Student: What is the target, and where does the binder sit on it?

Tutor: It is a Core-2/I-Branching enzyme from Ancylostoma, possibly just one domain. The site centres on an exposed strand, flanked by helices and loops. All structures and binding outcomes here come from computation, with nothing measured experimentally.

Student: The target sequence is: MCSTFAGYMRVGRESLARAPAKEVQQTEYVQKITKNRTKLISRDIDMSCEGLRSRILPPKELKPLKPFSVAYARIVYEGYEFIEDELRSGYHPQNFFCYSVDSKANDEFNRRIEALQKCFPNVLITKARFDINRFGLFMNHAYYECFKLLADKPGWGYLILMQVRLALQ

The starting minibinder, 75 residues long, is: RAVAEFAIAISAAPEDGEDIIEALERLPRTGVDVWVIPKDPSRPPILPGPGVPDERARASFPAFQRSFQELLSRR

Predicted starting complex, target first:
């Protein structure tokens, strides 16, 4: 269960989230692609809007969400490839995705995450940066920056705070 | 990742014949590290499940919800 789940989830970065879950062959393929993508993403990911839309937008038009959509908020600082894959996997044009960037994020991460906002009108990146330690200091400030960006956006009915638990262990 | 599965299920709710409210009520929250806050304060919150281990995060939830709802009330 856990190993199949992990391989099936496509926790990797990529189009891998769309790889259908097949038994051993699909799991092996996803693992191989994830490993290679991790190496490539650190150096050679296409961050143009054409590249981003090709990787993130669904291949078919999605059915409308009713009676409203949702908004997501997540505190981020590293692992751009994982964040992009998470966005792709759960993407819907009616949803909003707000990323509150921790001050620990390096310049490359900031450049990549901010490129999403340029290319997707439903992706929002905070401007203020907070240094959130393992005890969650400034966590409420970081989420509040997303609250401010999302408050004016129409069409969503529930806010979903993702990864609210900080990894202390 | 359980969080990614949550997001996938929300986006796919219409494929299952569900609206967003039905999907949020059905989806498991135990072992999923998400908090769900209604934009409309008259709707009930969807609290984290009992298996969430981080007491500090769980204790902080009411403050986040209050801050968000206060922001909305000023508009």
């Amino acid at each position: 269960m856990c190993s199949t789940f992990a391989g099936y989830m496509r926790v990797g970065r990529e189009s891998l989230a769309r790889a259908p879950a097949k038994e051993v062959q699909q799991t092996e393929y996803v693992q191989k692609i994830t490993k290679n993508r991790t190496k490539l993403i650190s150096r050679d990911i296409d961050m143009s809007c054409e590249g981003l839309r090709s990787r993130i937008l669904p291949p078919k038009e999605l059915k409308p969400l009713k009676p409203f959509s949702v908004a997501y908020a997540r505190i981020v600082y590293e692992g751009y490839e994982f964040i992009e894959d998470e966005l792709r996997s759960g993407y819907h044009p009616q949803n909003f995705f707000c990323y509150s960037v921790d001050s620990k994020a390096n310049d490359e991460f900031n450049r990549r995450i901010e490129a999403l906002q340029k290319c997707f009108p439903n992706v929002l990146i905070t401007k203020a940066r907070f240094d959130i330690n393992r005890f969650g200091l400034f966590m409420n400030h970081a989420y509040y920056e997303c609250f401010k960006l999302l408050a004016d956006k129409p069409g969503w009915g529930y806010l979903i705070l993702m990864q609210v638990r900080l990894a202390l262990q | 990742r359980a969080v990614a599965e949550f997001a996938i299920a929300i986006s796919a709710a219409p494929e299952d014949g569900e609206d967003i409210i039905e999907a949020l009520e059905r989806l498991p929250r135990t072992g999923v590290d998400v908090w769900v806050i209604p934009k409309d304060p008259s709707r009930p919150p969807i609290l984290p499940g009992p298996g969430v281990p981080d007491e500090r995060a769980r204790a902080s939830f009411p403050a986040f919800q209050r801050s968000f709802q206060e922001l909305l009330s000023r508009r």

How do they meet?

Tutor: The binder's strand, V34 to P38, pairs with the target's strand, Y158 to M162. Its first helix lies against the target loop from L65 to F68, and its second covers the target's Y143, Y144 and F147.

Student: What happens with the binder replacements I20M and F64R?

Tutor: This candidate is predicted to weaken binding. M20 keeps isoleucine's contacts and adds the target's V70. F64 nestles among the target's M139, N140, Y143 and L161, whereas R64 only skims that patch. A charge probably suits this largely nonpolar surface poorly, though the binder also repositions. The start remains the working design.

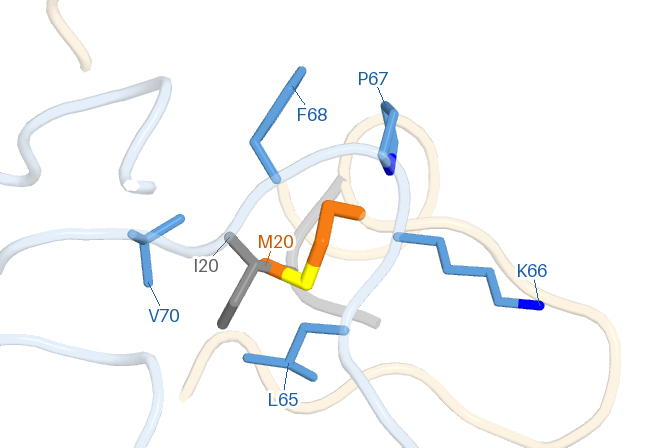
I20M beside target L65, K66, F68 and V70, with the old side chain gray, the new one orange and target residues blue. These views use one predicted model apiece and draw its polar contacts as dashes; the discussion ignores those that don't recur across predictions.

Student: How about A23Q with K39R?

Tutor: The calculation favors them. Position 23 makes no lasting target contact either way. K39 hydrogen-bonds to the backbone of the target's K153 and G157; R39 retains these bonds and adds the backbone of A151 and W156. Arginine's broad, donor-rich tip plausibly suits this turn, although its effect isn't isolated. Both replacements enter the working design.

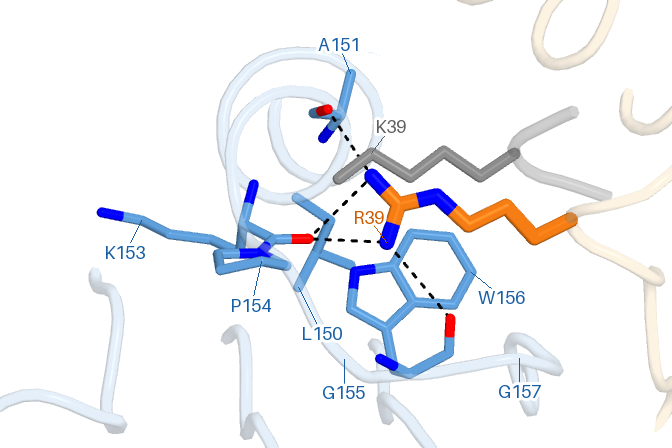
K39R with target A151, K153, W156 and G157.

Student: And V34A with S67E?

Tutor: Together they are predicted to stabilize the complex. V34 rests on the target's I160, which A34 only brushes, while E67 meets the target's Y144 as serine does. The binder resettles and its L24 reaches I160, perhaps because alanine leaves room, but the contacts offer no clear explanation. The working design now carries these two as well.

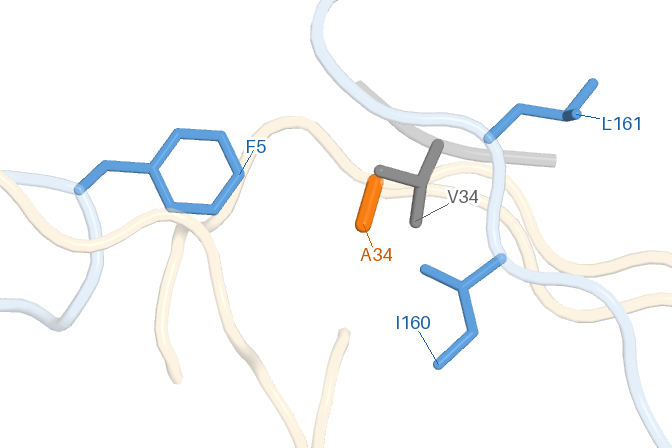
V34A near target F5, I160 and L161.

Student: What do V32D and I37F do?

Tutor: They are predicted to weaken binding greatly. V32 leans on the target's F5; D32 loses it and merely grazes M9 and Q163. F37 preserves isoleucine's backbone bond to the target's L159 and contact with L161, but the binder's L24 leaves I160. Trading a nonpolar contact for a charge may be costly. Neither is kept.

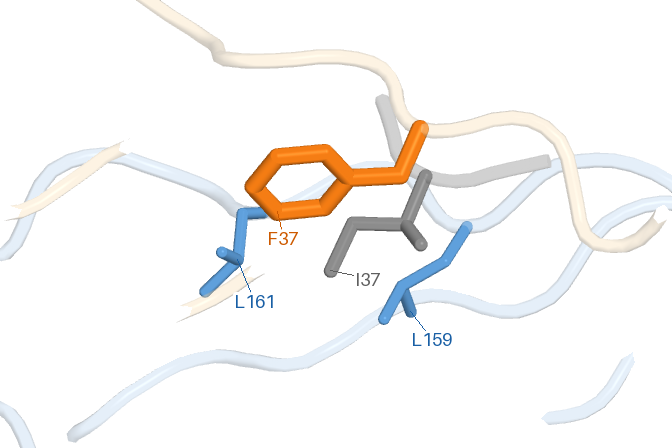
I37F beside target L159 and L161.

Student: What about T30F and V52E?

Tutor: That pair is strongly disfavored by the calculation. F30 reaches the target's F5 and M9, where threonine has no stable contact, and E52 gives up valine's faint touch on the target's R165. The binder moves, but these contacts don't account for so large a setback. The working design stays.

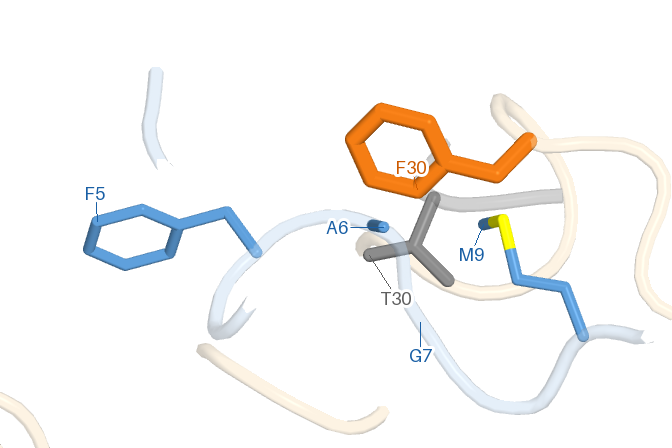
T30F near target F5 and M9.

Student: Suppose the replacements are D33N and I37T?

Tutor: The candidate is predicted to destabilize the complex and is dropped. D33 forms a salt bridge with the target's R165 and a backbone bond with Q163; neutral N33 loses both. T37 stays paired with the target's L159, but the smaller, polar side chain no longer covers L161. Either loss could loosen the paired strands.

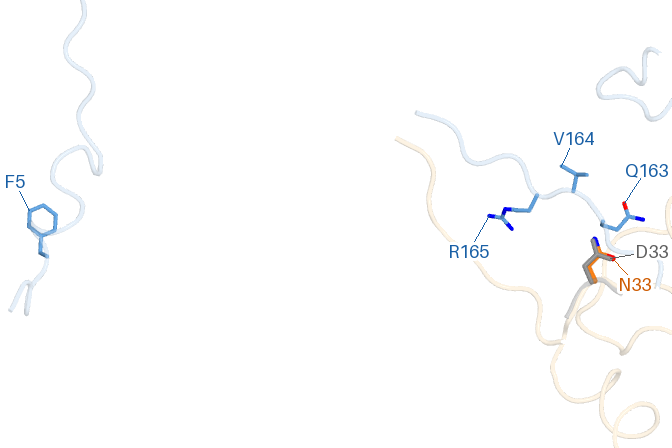
D33N near target Q163, V164 and R165.

Student: How does V32D fare alongside W35L?

Tutor: A large weakening of binding is predicted. D32 again leaves the target's F5, this time forming a salt bridge with R165. L35 keeps the backbone bond to the target's L161 and now leans on that residue, losing tryptophan's contact with V164. The new charge pair apparently cannot repay the lost nonpolar contacts, so neither replacement stays.

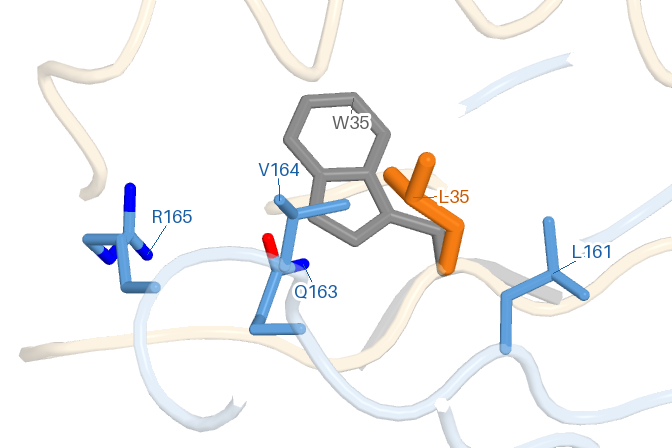
W35L with target L161, Q163, V164 and R165.

Student: And D54F with E67I?

Tutor: The calculation disfavors this candidate. D54 lies against the target's R165, while F54 moves to Y143, L161 and Q163. I67 touches the target's Y144 just as glutamate does. Removing two acidic side chains from a site containing R165 and K148 might hurt, but that is conjecture. The working design is unchanged.

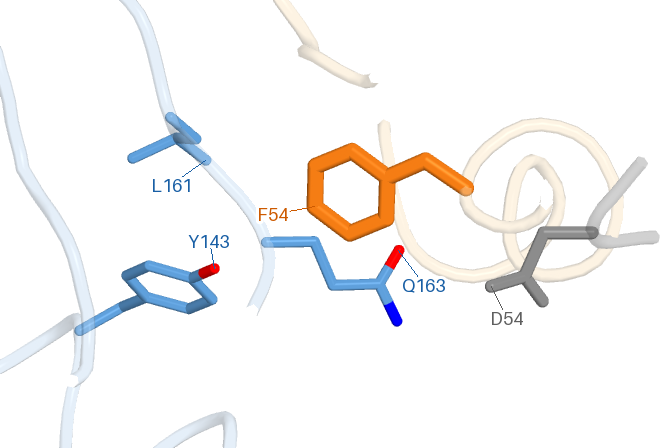
D54F with target Y143, L161 and Q163.

Student: What comes of F6L and I37F?

Tutor: They are predicted to destabilize the complex. In the working design, F6 spreads over the target's D85, E86 and S89; L6 makes only glancing contact with F82 and E86. F37 again matches isoleucine's contacts. A flat ring may cover this helix face better, though F37 could share the blame. Both are set aside.

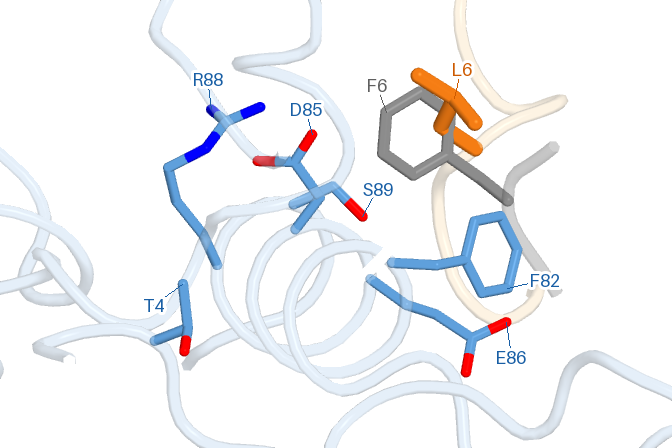
F6L near target F82, D85, E86 and S89.

Student: What about I20L with A57V?

Tutor: These are predicted to weaken binding and aren't kept. I20 sits against the target's L65, K66 and F68, with a backbone bond to K66. L20 slides to F68, S69 and V70, losing that bond, and the binder's D19 and I21 leave P67. Bulkier V57 exchanges alanine's contacts with the target's R165 and L168 for V164. Shape seems to matter, since both positions remain nonpolar.

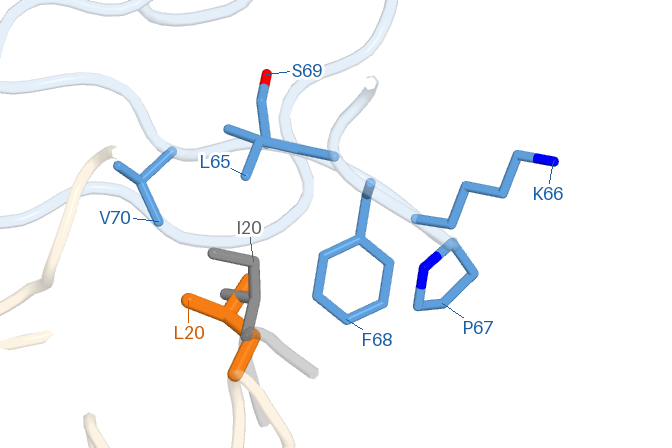
I20L along the target stretch from L65 to V70.

Student: And W35V with A57Y?

Tutor: The pair is predicted to destabilize the complex severely. V35 maintains strand pairing and touches the target's L161, but loses V164. Y57 meets the target's M139 instead of R165 and L168. Shrinking one side chain and enlarging the other probably spoils the fit around this target segment. The working design stands.

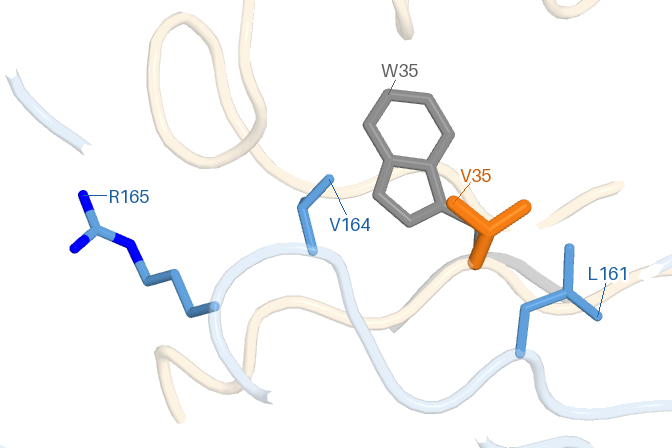
W35V near target L161, V164 and R165.

Student: How does I20L do with S60Q?

Tutor: It is disfavored by the calculation and discarded. L20 shows the same slide and loses the bond to the target's K66. S60 hydrogen-bonds to the backbone of the target's L168, whereas Q60 finds no consistent partner. Glutamine may simply be too long for that close approach.

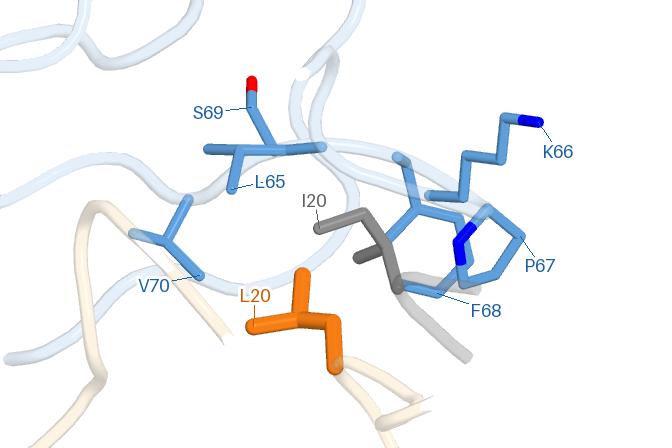
I20L with target L65, K66, F68, S69 and V70.

Student: What do A7Y and R75E bring?

Tutor: They are predicted to weaken binding. Y7 retains alanine's contact with the target's M162 and adds R74. R75 rests against the target's A151, while E75 hardly reaches A151 or D152. Repulsion from acidic D152 is a plausible cost. Neither is carried forward.

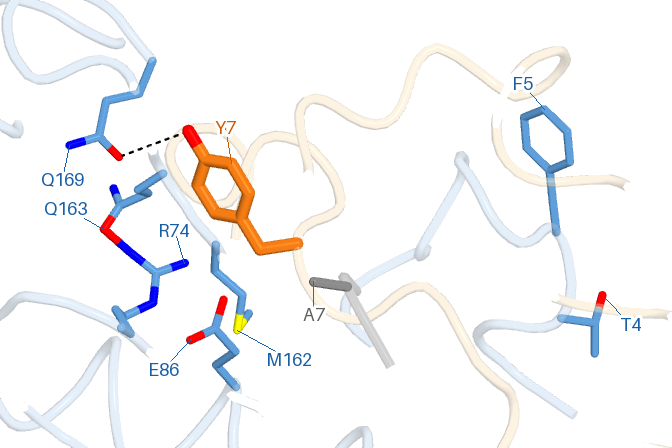
A7Y with target R74 and M162.

Student: And D33I with F64L?

Tutor: The calculation disfavors them, leaving the working design as it is. I33 forfeits the salt bridge to the target's R165 and the backbone bond to Q163. L64 still meets the target's N140, Y143 and F147, but lacks phenylalanine's contacts with L161 and L168. The ring seems better sized to span that gap.

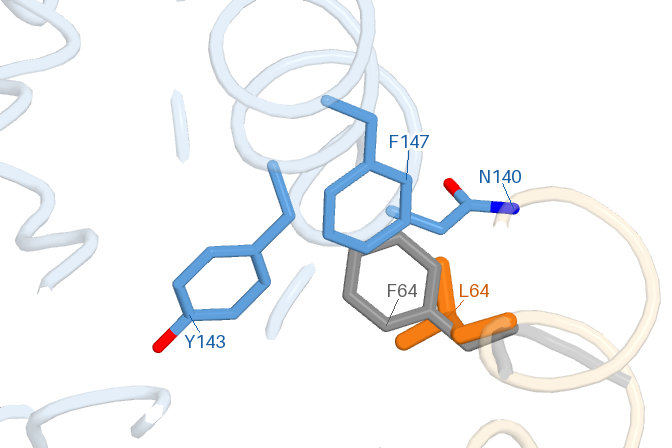
F64L against target N140, Y143 and F147.

Student: What happens with A12E and A57G?

Tutor: They are predicted to weaken binding sharply and are dropped. A12 fits against the target's G90, whereas the longer, charged E12 only grazes L65. G57 loses its hold on the target's R165 and L168, and glycine may also loosen the binder's helix. Both alanines appear to provide a close fit.

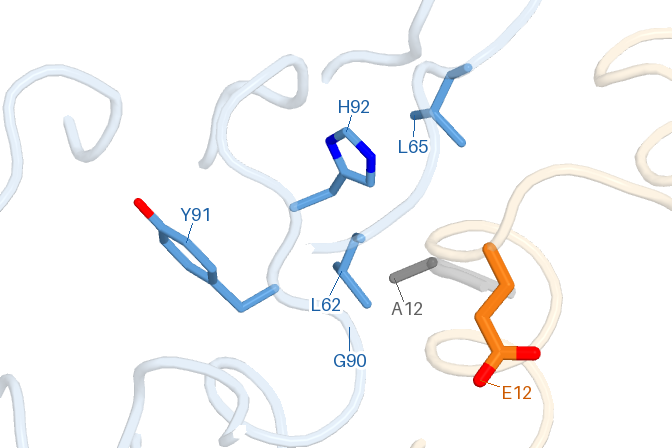
A12E near target L65, G90 and Y91.

Student: How about A4W with F68M?

Tutor: This candidate is predicted to destabilize the complex. W4 reaches the target's F82 and V164, where alanine has no regular partner. The binder's F68 touches the target's F147, W156 and L159, but M68 retains only F147. Losing the ring from that hydrophobic cluster may outweigh the added contacts. Neither is adopted.

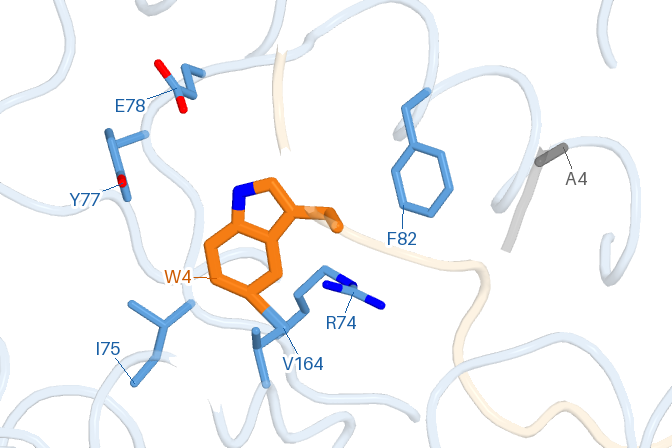
A4W near target F82 and V164.

Student: Which design comes out best overall?

Tutor: The one carrying A23Q, V34A, K39R and S67E. It is predicted to bind far more strongly than the start, with a confidently modelled interface. Its sequence is: RAVAEFAIAISAAPEDGEDIIEQLERLPRTGVDAWVIPRDPSRPPILPGPGVPDERARASFPAFQREFQELLSRR

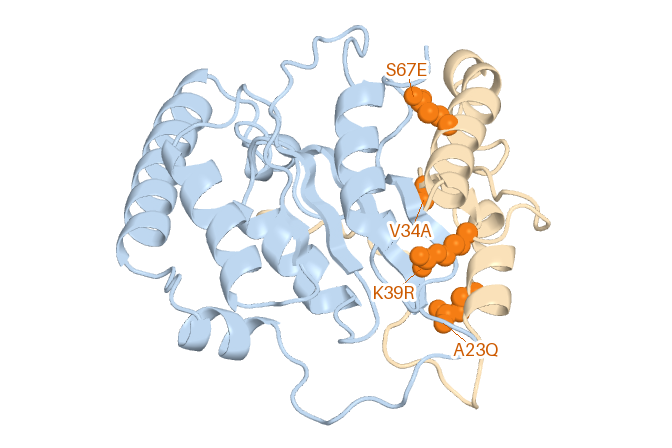
The final complex, with the target pale blue, the binder pale orange and side chains differing from the start as orange spheres.

Student: So what does this target want from a binder?

Tutor: Replacements come in pairs, so individual preferences are inferences. The predictions favor a binder strand paired with the target's L159 and L161, with large W35 reaching the target's V164 and branched I37 covering L161. Around it, they favor acidic D33 facing the target's R165, R39 bonding to the backbone near K153, and nonpolar V32 against F5.

On the second helix, they favor aromatic rings at binder positions 64 and 68, covering the target's hydrophobic patch around F147, and small A57 and S60 beside the target's L168. Elsewhere, the binder's I20 holds the target's K66 loop, F6 covers a helix face, and compact A12 fits against the target's G90.

They disfavor candidates that put charge at binder positions 12, 32 or 64, remove it at 33 or reverse it at 75, shrink the contacting aromatics, or resize A57. Extra bulk that reaches new target residues is no assurance of stronger predicted binding when established contacts are lost.